Design review of a nanobody against quinol monooxygenase YgiN

Target, YgiN from Pseudomonadota: MKITRHRYTVKPAFVEQNRQNLAEFIAALAATSTPGLSYRVFLEEDGQTFLHLVTSEDDPSAVITGLPSFKKFQSELLASAPVLRPDQVSMSLIATSGESFR

Starting nanobody, numbered sequentially: QVQLQESGGGLVQPGGSLRLSCAASGFTISDYGMSWVRQAPGEGREWVSYIDAGDGDTYYADSVKGRFTIARDNVKNTLYLLMDSLKSDDTAVYYCARSSFKGNVILGWQRLDVWGQGTQVTVSS

All structures and effects on binding were computed with a model, not measured.

1. G108→H, in the nanobody's CDR3, scored below the starting design, which remained the parent. The glycine backbone had hydrogen-bonded to target Q74, and with histidine the complex could not be modelled reliably. A side chain probably had too little room at this bend in the loop.

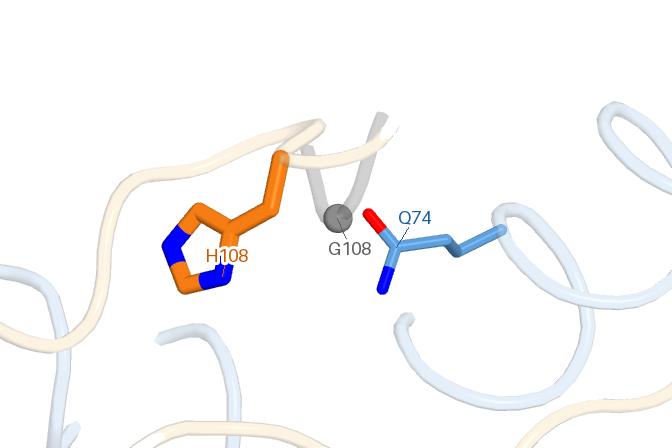
G108→H beside target Q74, with the old residue in gray, the new in orange and the target in blue. Here and below, any dashes link polar atoms that lie close in one sampled model; a bond that most other predictions lack is treated as absent in the text.

2. N104→K scored level with the parent. This CDR3 residue traded a hydrogen bond to target T65 for packing against it. Binder V105 and I106 reached target Q88, while binder D57 lost its salt bridge to target K71, so gains and losses may have cancelled.

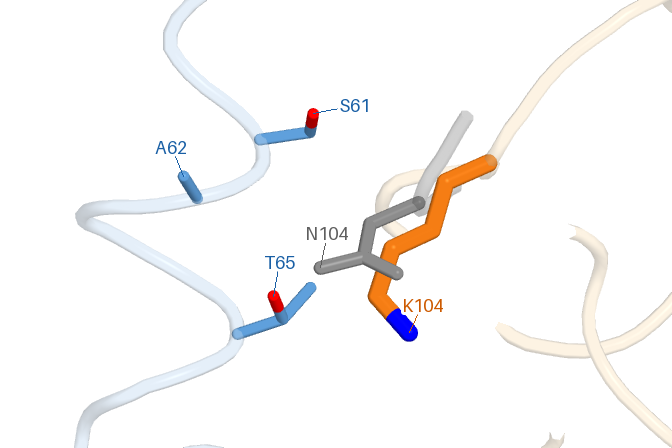
N104→K with target S61, A62 and T65.

3. Y59→E, in CDR2, gave a poorer predicted binder. The tyrosine had hydrogen-bonded to target Q74 and lain along the helix at Q74, S75 and L78. The variant had no dependable placement, plausibly because a charged side chain could not replace the ring's broad surface.

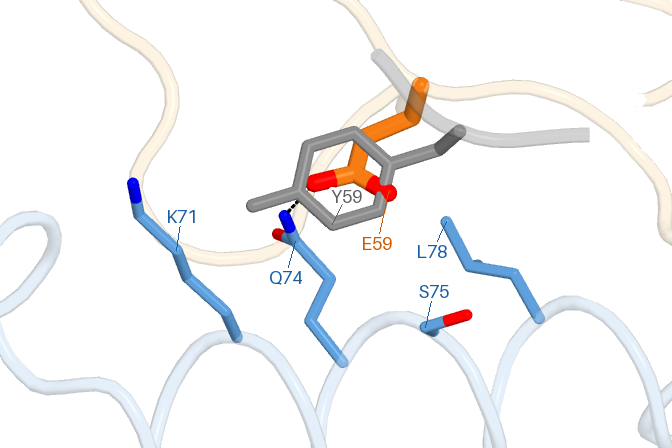
Y59→E with target K71, Q74, S75 and L78.

4. W109→N, in CDR3, was expected neither to help nor to hurt. Tryptophan had covered target Q74, L77, L78 and P86, whereas asparagine kept only L78. New contacts from binder V105 and I106 to target Q88 may have compensated, although links to target K71 and A79 also disappeared.

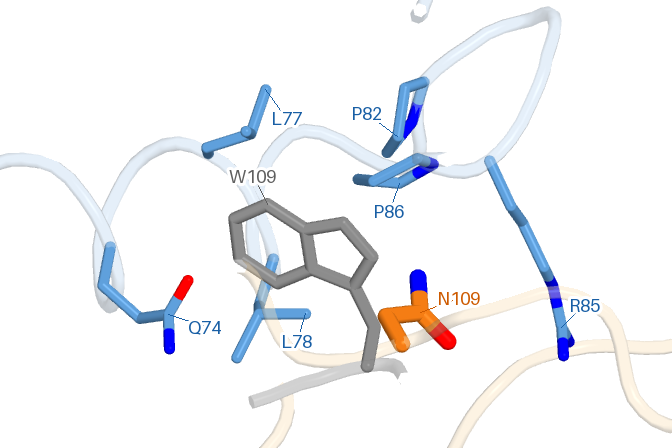
W109→N with target Q74, L77, L78 and P86.

5. S99→A + K102→E scored below the parent. Neither CDR3 residue had touched the target consistently, yet the variant found no convincing binding mode. The contacts did not explain this, and neither change was tried alone.

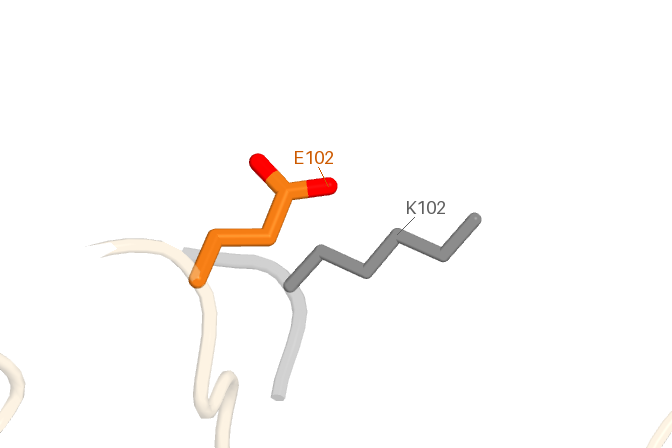
K102→E, with no target residue near enough to be drawn.

6. Q110→N made no appreciable difference to predicted binding. The shorter CDR3 amide gave up its hydrogen bond and packing with target Q88 and rested against D87, suggesting that the bond was dispensable. The starting design was still the parent.

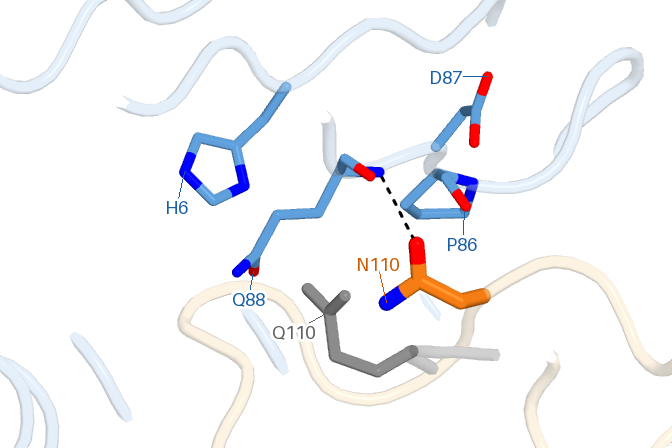
Q110→N with target H6, P86, D87 and Q88.

7. F101→E scored above the parent and replaced it. In CDR3, phenylalanine had leaned on target Q88, which glutamate only grazed. Binder V37 now met target L84, and binder Q110 hydrogen-bonded to the backbone of target R7, while binder W109 left target P86. The benefit may have come from this resettling, since glutamate itself made little contact.

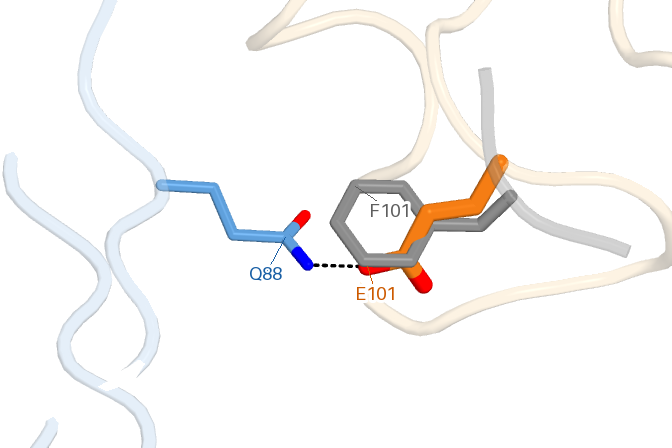
F101→E beside target Q88.

8. I106→T was a far poorer predicted binder than the new parent. The CDR3 isoleucine had nestled among target H6, S61, I64 and F70, and without it the nanobody could not be placed with confidence. Threonine was probably too small and polar for this largely hydrophobic patch.

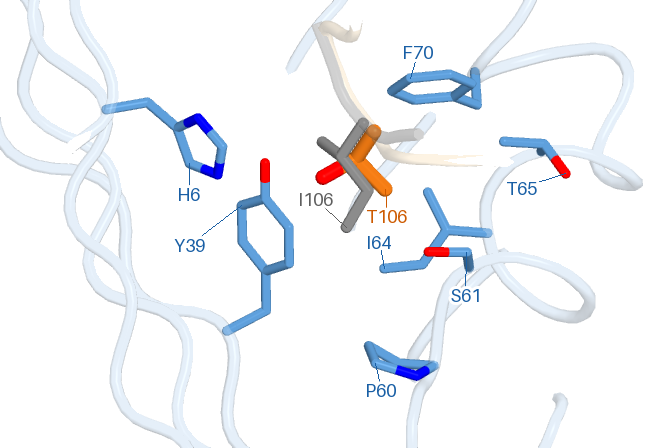
I106→T with target H6, S61, I64 and F70.

9. I106→T + Q110→A scored below the parent. Threonine hydrogen-bonded to target H6 and retained I64 and F70, while alanine sat against target P86 in place of glutamine's contacts with R7 and Y8. The drop was smaller than with I106→T alone, suggesting that alanine offset part of the cost.

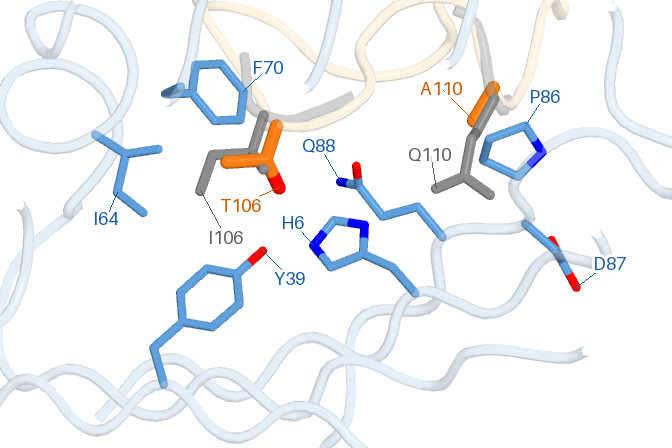
I106→T + Q110→A with target H6, I64, F70 and P86.

10. Q110→A alone gave a better predicted binder and joined F101→E in the parent. The contacts with target R7 and Y8 were lost, but binder A110, L107 and W109 all closed onto target P86. A small side chain apparently let the loop gather around the proline ring.

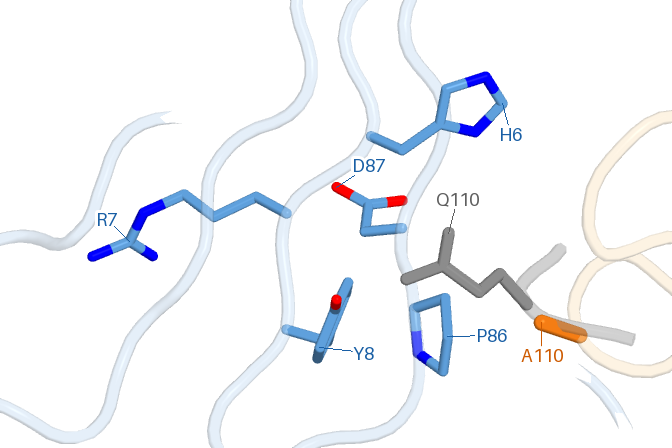
Q110→A with target H6, R7, Y8 and P86.

11. L107→T + R111→L, both in CDR3, was expected to hurt severely. L107 had contacted target H6, F73 and P86, with a backbone hydrogen bond to Q74, and binder R111 had lain against target Q88. No reliable complex emerged. Lost hydrophobic bulk at 107 was a plausible cause, but the two changes were not separated.

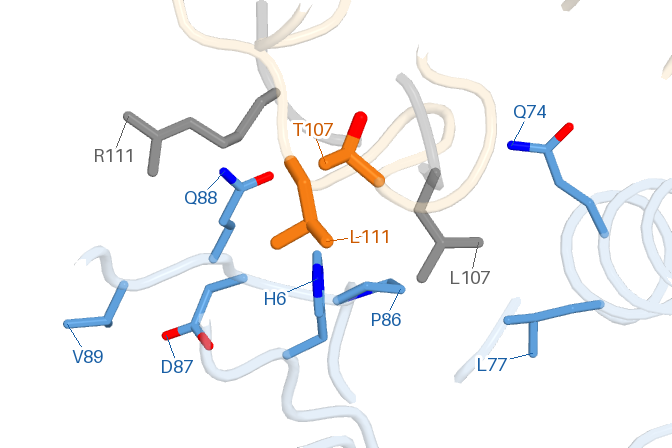
L107→T + R111→L with target H6, Q74, P86 and Q88.

12. N104→Y scored far below the parent. The residue moved from target T65 to S61, and the nanobody shifted on the target. Despite new polar links to target S90 and D87, binder I106 lost target I64 and framework D62 lost target A79. The bulky ring may have pushed the binder out of its seat.

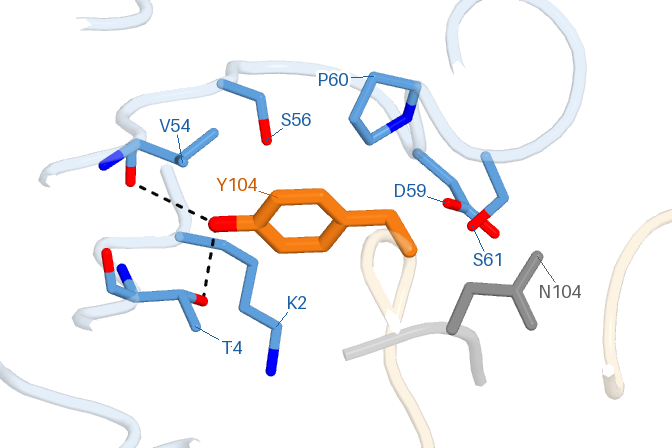
N104→Y with target V54, P60 and S61, the old binder overlaid on the new pose.

13. V105→I, in CDR3, scored about the same as the parent and was not kept. Both side chains merely brushed target S61, T65 and Q74, so the extra carbon seemed to have little to engage. A new hydrogen bond from binder R111 to target Q88 brought no evident gain.

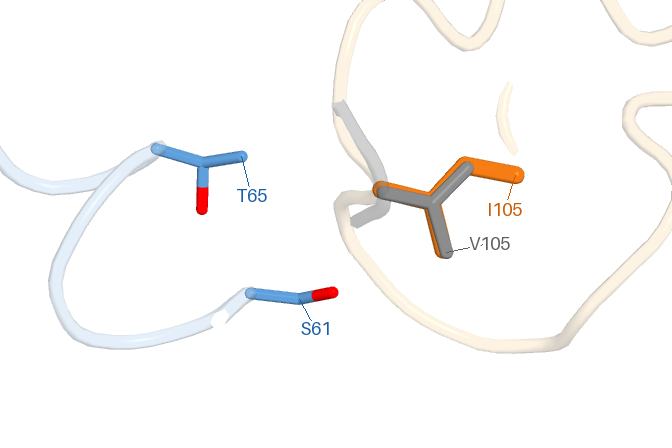
V105→I with target S61 and T65.

14. Y59→N produced a much poorer predicted binder. In this parent the tyrosine rested on target S75, and with asparagine the binding geometry became uncertain. Since a neutral replacement scored poorly too, the missing ring seemed a likelier common cause than the charge of the earlier glutamate.

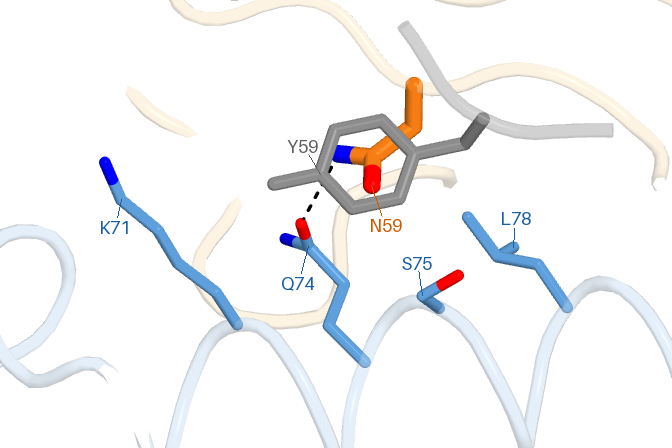
Y59→N with target K71, Q74, S75 and L78.

15. Y50→I, in CDR2, scored far below the parent. Tyrosine had only skimmed target Q74 and L78, and isoleucine did pack against L78, so the contacts did not account for the loss. The ring may have supported the nanobody's own loops.

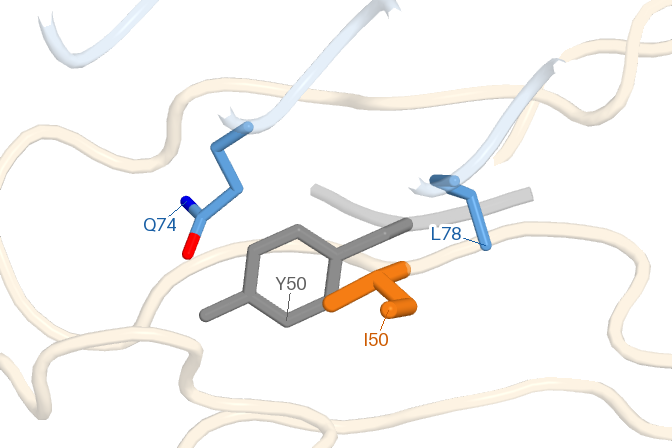
Y50→I with target Q74 and L78.

16. V105→I + R111→N was expected to hurt. Binder I105 stayed peripheral, while N111 remained against target Q88 and added a hydrogen bond to its backbone. Because V105→I alone had been neutral, the arginine change was the likelier cause, perhaps through loss of positive charge near target D87.

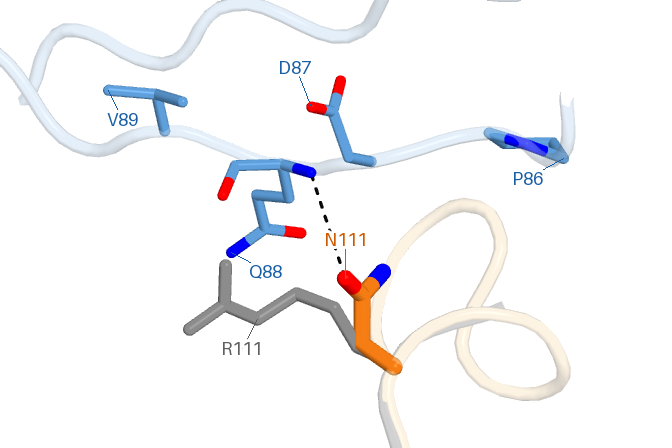
R111→N with target P86, D87, Q88 and V89.

17. W109→L gave a far poorer predicted binder. Tryptophan had spanned target Q74, L77, L78, P82 and P86. Leucine reached only L78 and P86, and binder A110 and N104 lost their packing as well. Asparagine had been tolerated here in the starting design, so the ring's value may have depended on the surrounding loop, or on whether other contacts compensated.

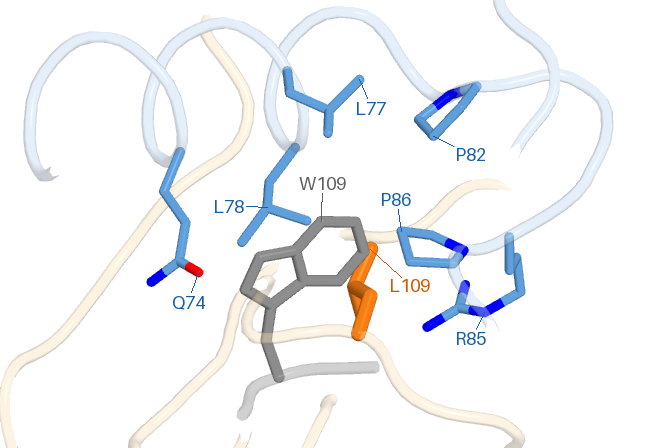
W109→L with target Q74, L77, L78, P82 and P86.

18. D52→E + L107→F scored above the parent, and both changes were kept. In CDR2, aspartate had made no lasting target contact, whereas the longer glutamate formed a salt bridge with target K71. Phenylalanine preserved leucine's contacts and extended to target Y8, H52 and L77, apparently filling an aromatic-rich pocket more completely. Either change, or both, could have supplied the gain.

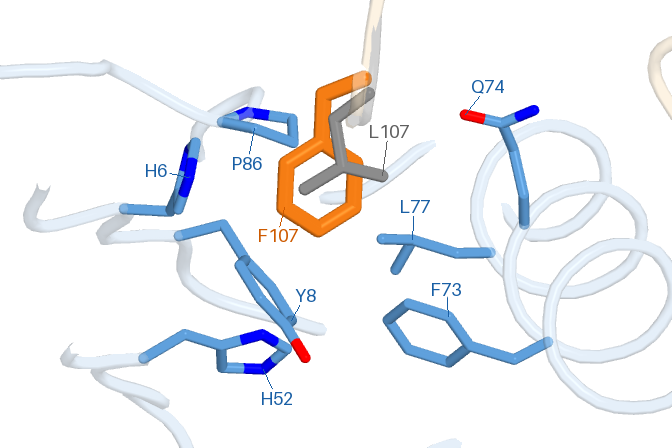
L107→F with target H6, Y8, H52, F73 and L77.

The best design carried D52→E + F101→E + L107→F + Q110→A. It was a far better predicted binder than the start, with a confidently modelled interface.

Final sequence: QVQLQESGGGLVQPGGSLRLSCAASGFTISDYGMSWVRQAPGEGREWVSYIEAGDGDTYYADSVKGRFTIARDNVKNTLYLLMDSLKSDDTAVYYCARSSEKGNVIFGWARLDVWGQGTQVTVSS

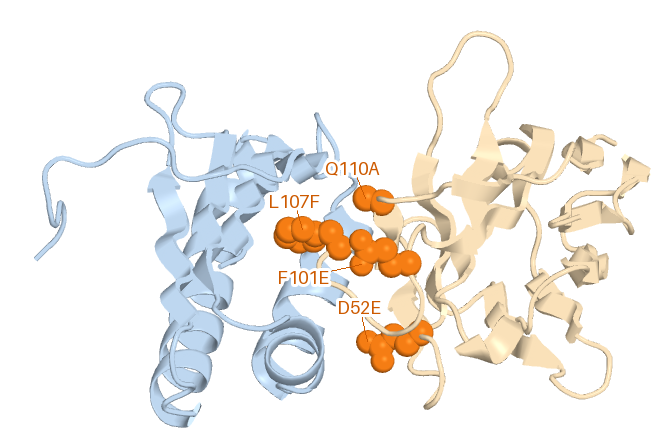
The final complex, with the target in pale blue, the nanobody in pale orange and the changed side chains as orange spheres.

Overall, the predictions favored a hydrophobic CDR3 set against the target's strands and helices: isoleucine at 106 on target H6, I64 and F70, a large nonpolar residue at 107 beside target F73, and tryptophan at 109 across target L77, L78 and P86. Alanine was preferred at 110, next to target P86, and glutamate over phenylalanine at 101. Around this core, the best design held binder Y59 on target S75, acidic side chains at 52 and 57 facing target K71, framework D62 on target A79 and binder R111 on target Q88. The predictions argued against threonine at binder position 106, leucine at 109, bulky rings at 104 or 108, and removing the tyrosines at 50 or 59. Added hydrogen bonds were not in themselves a sign of better predicted binding.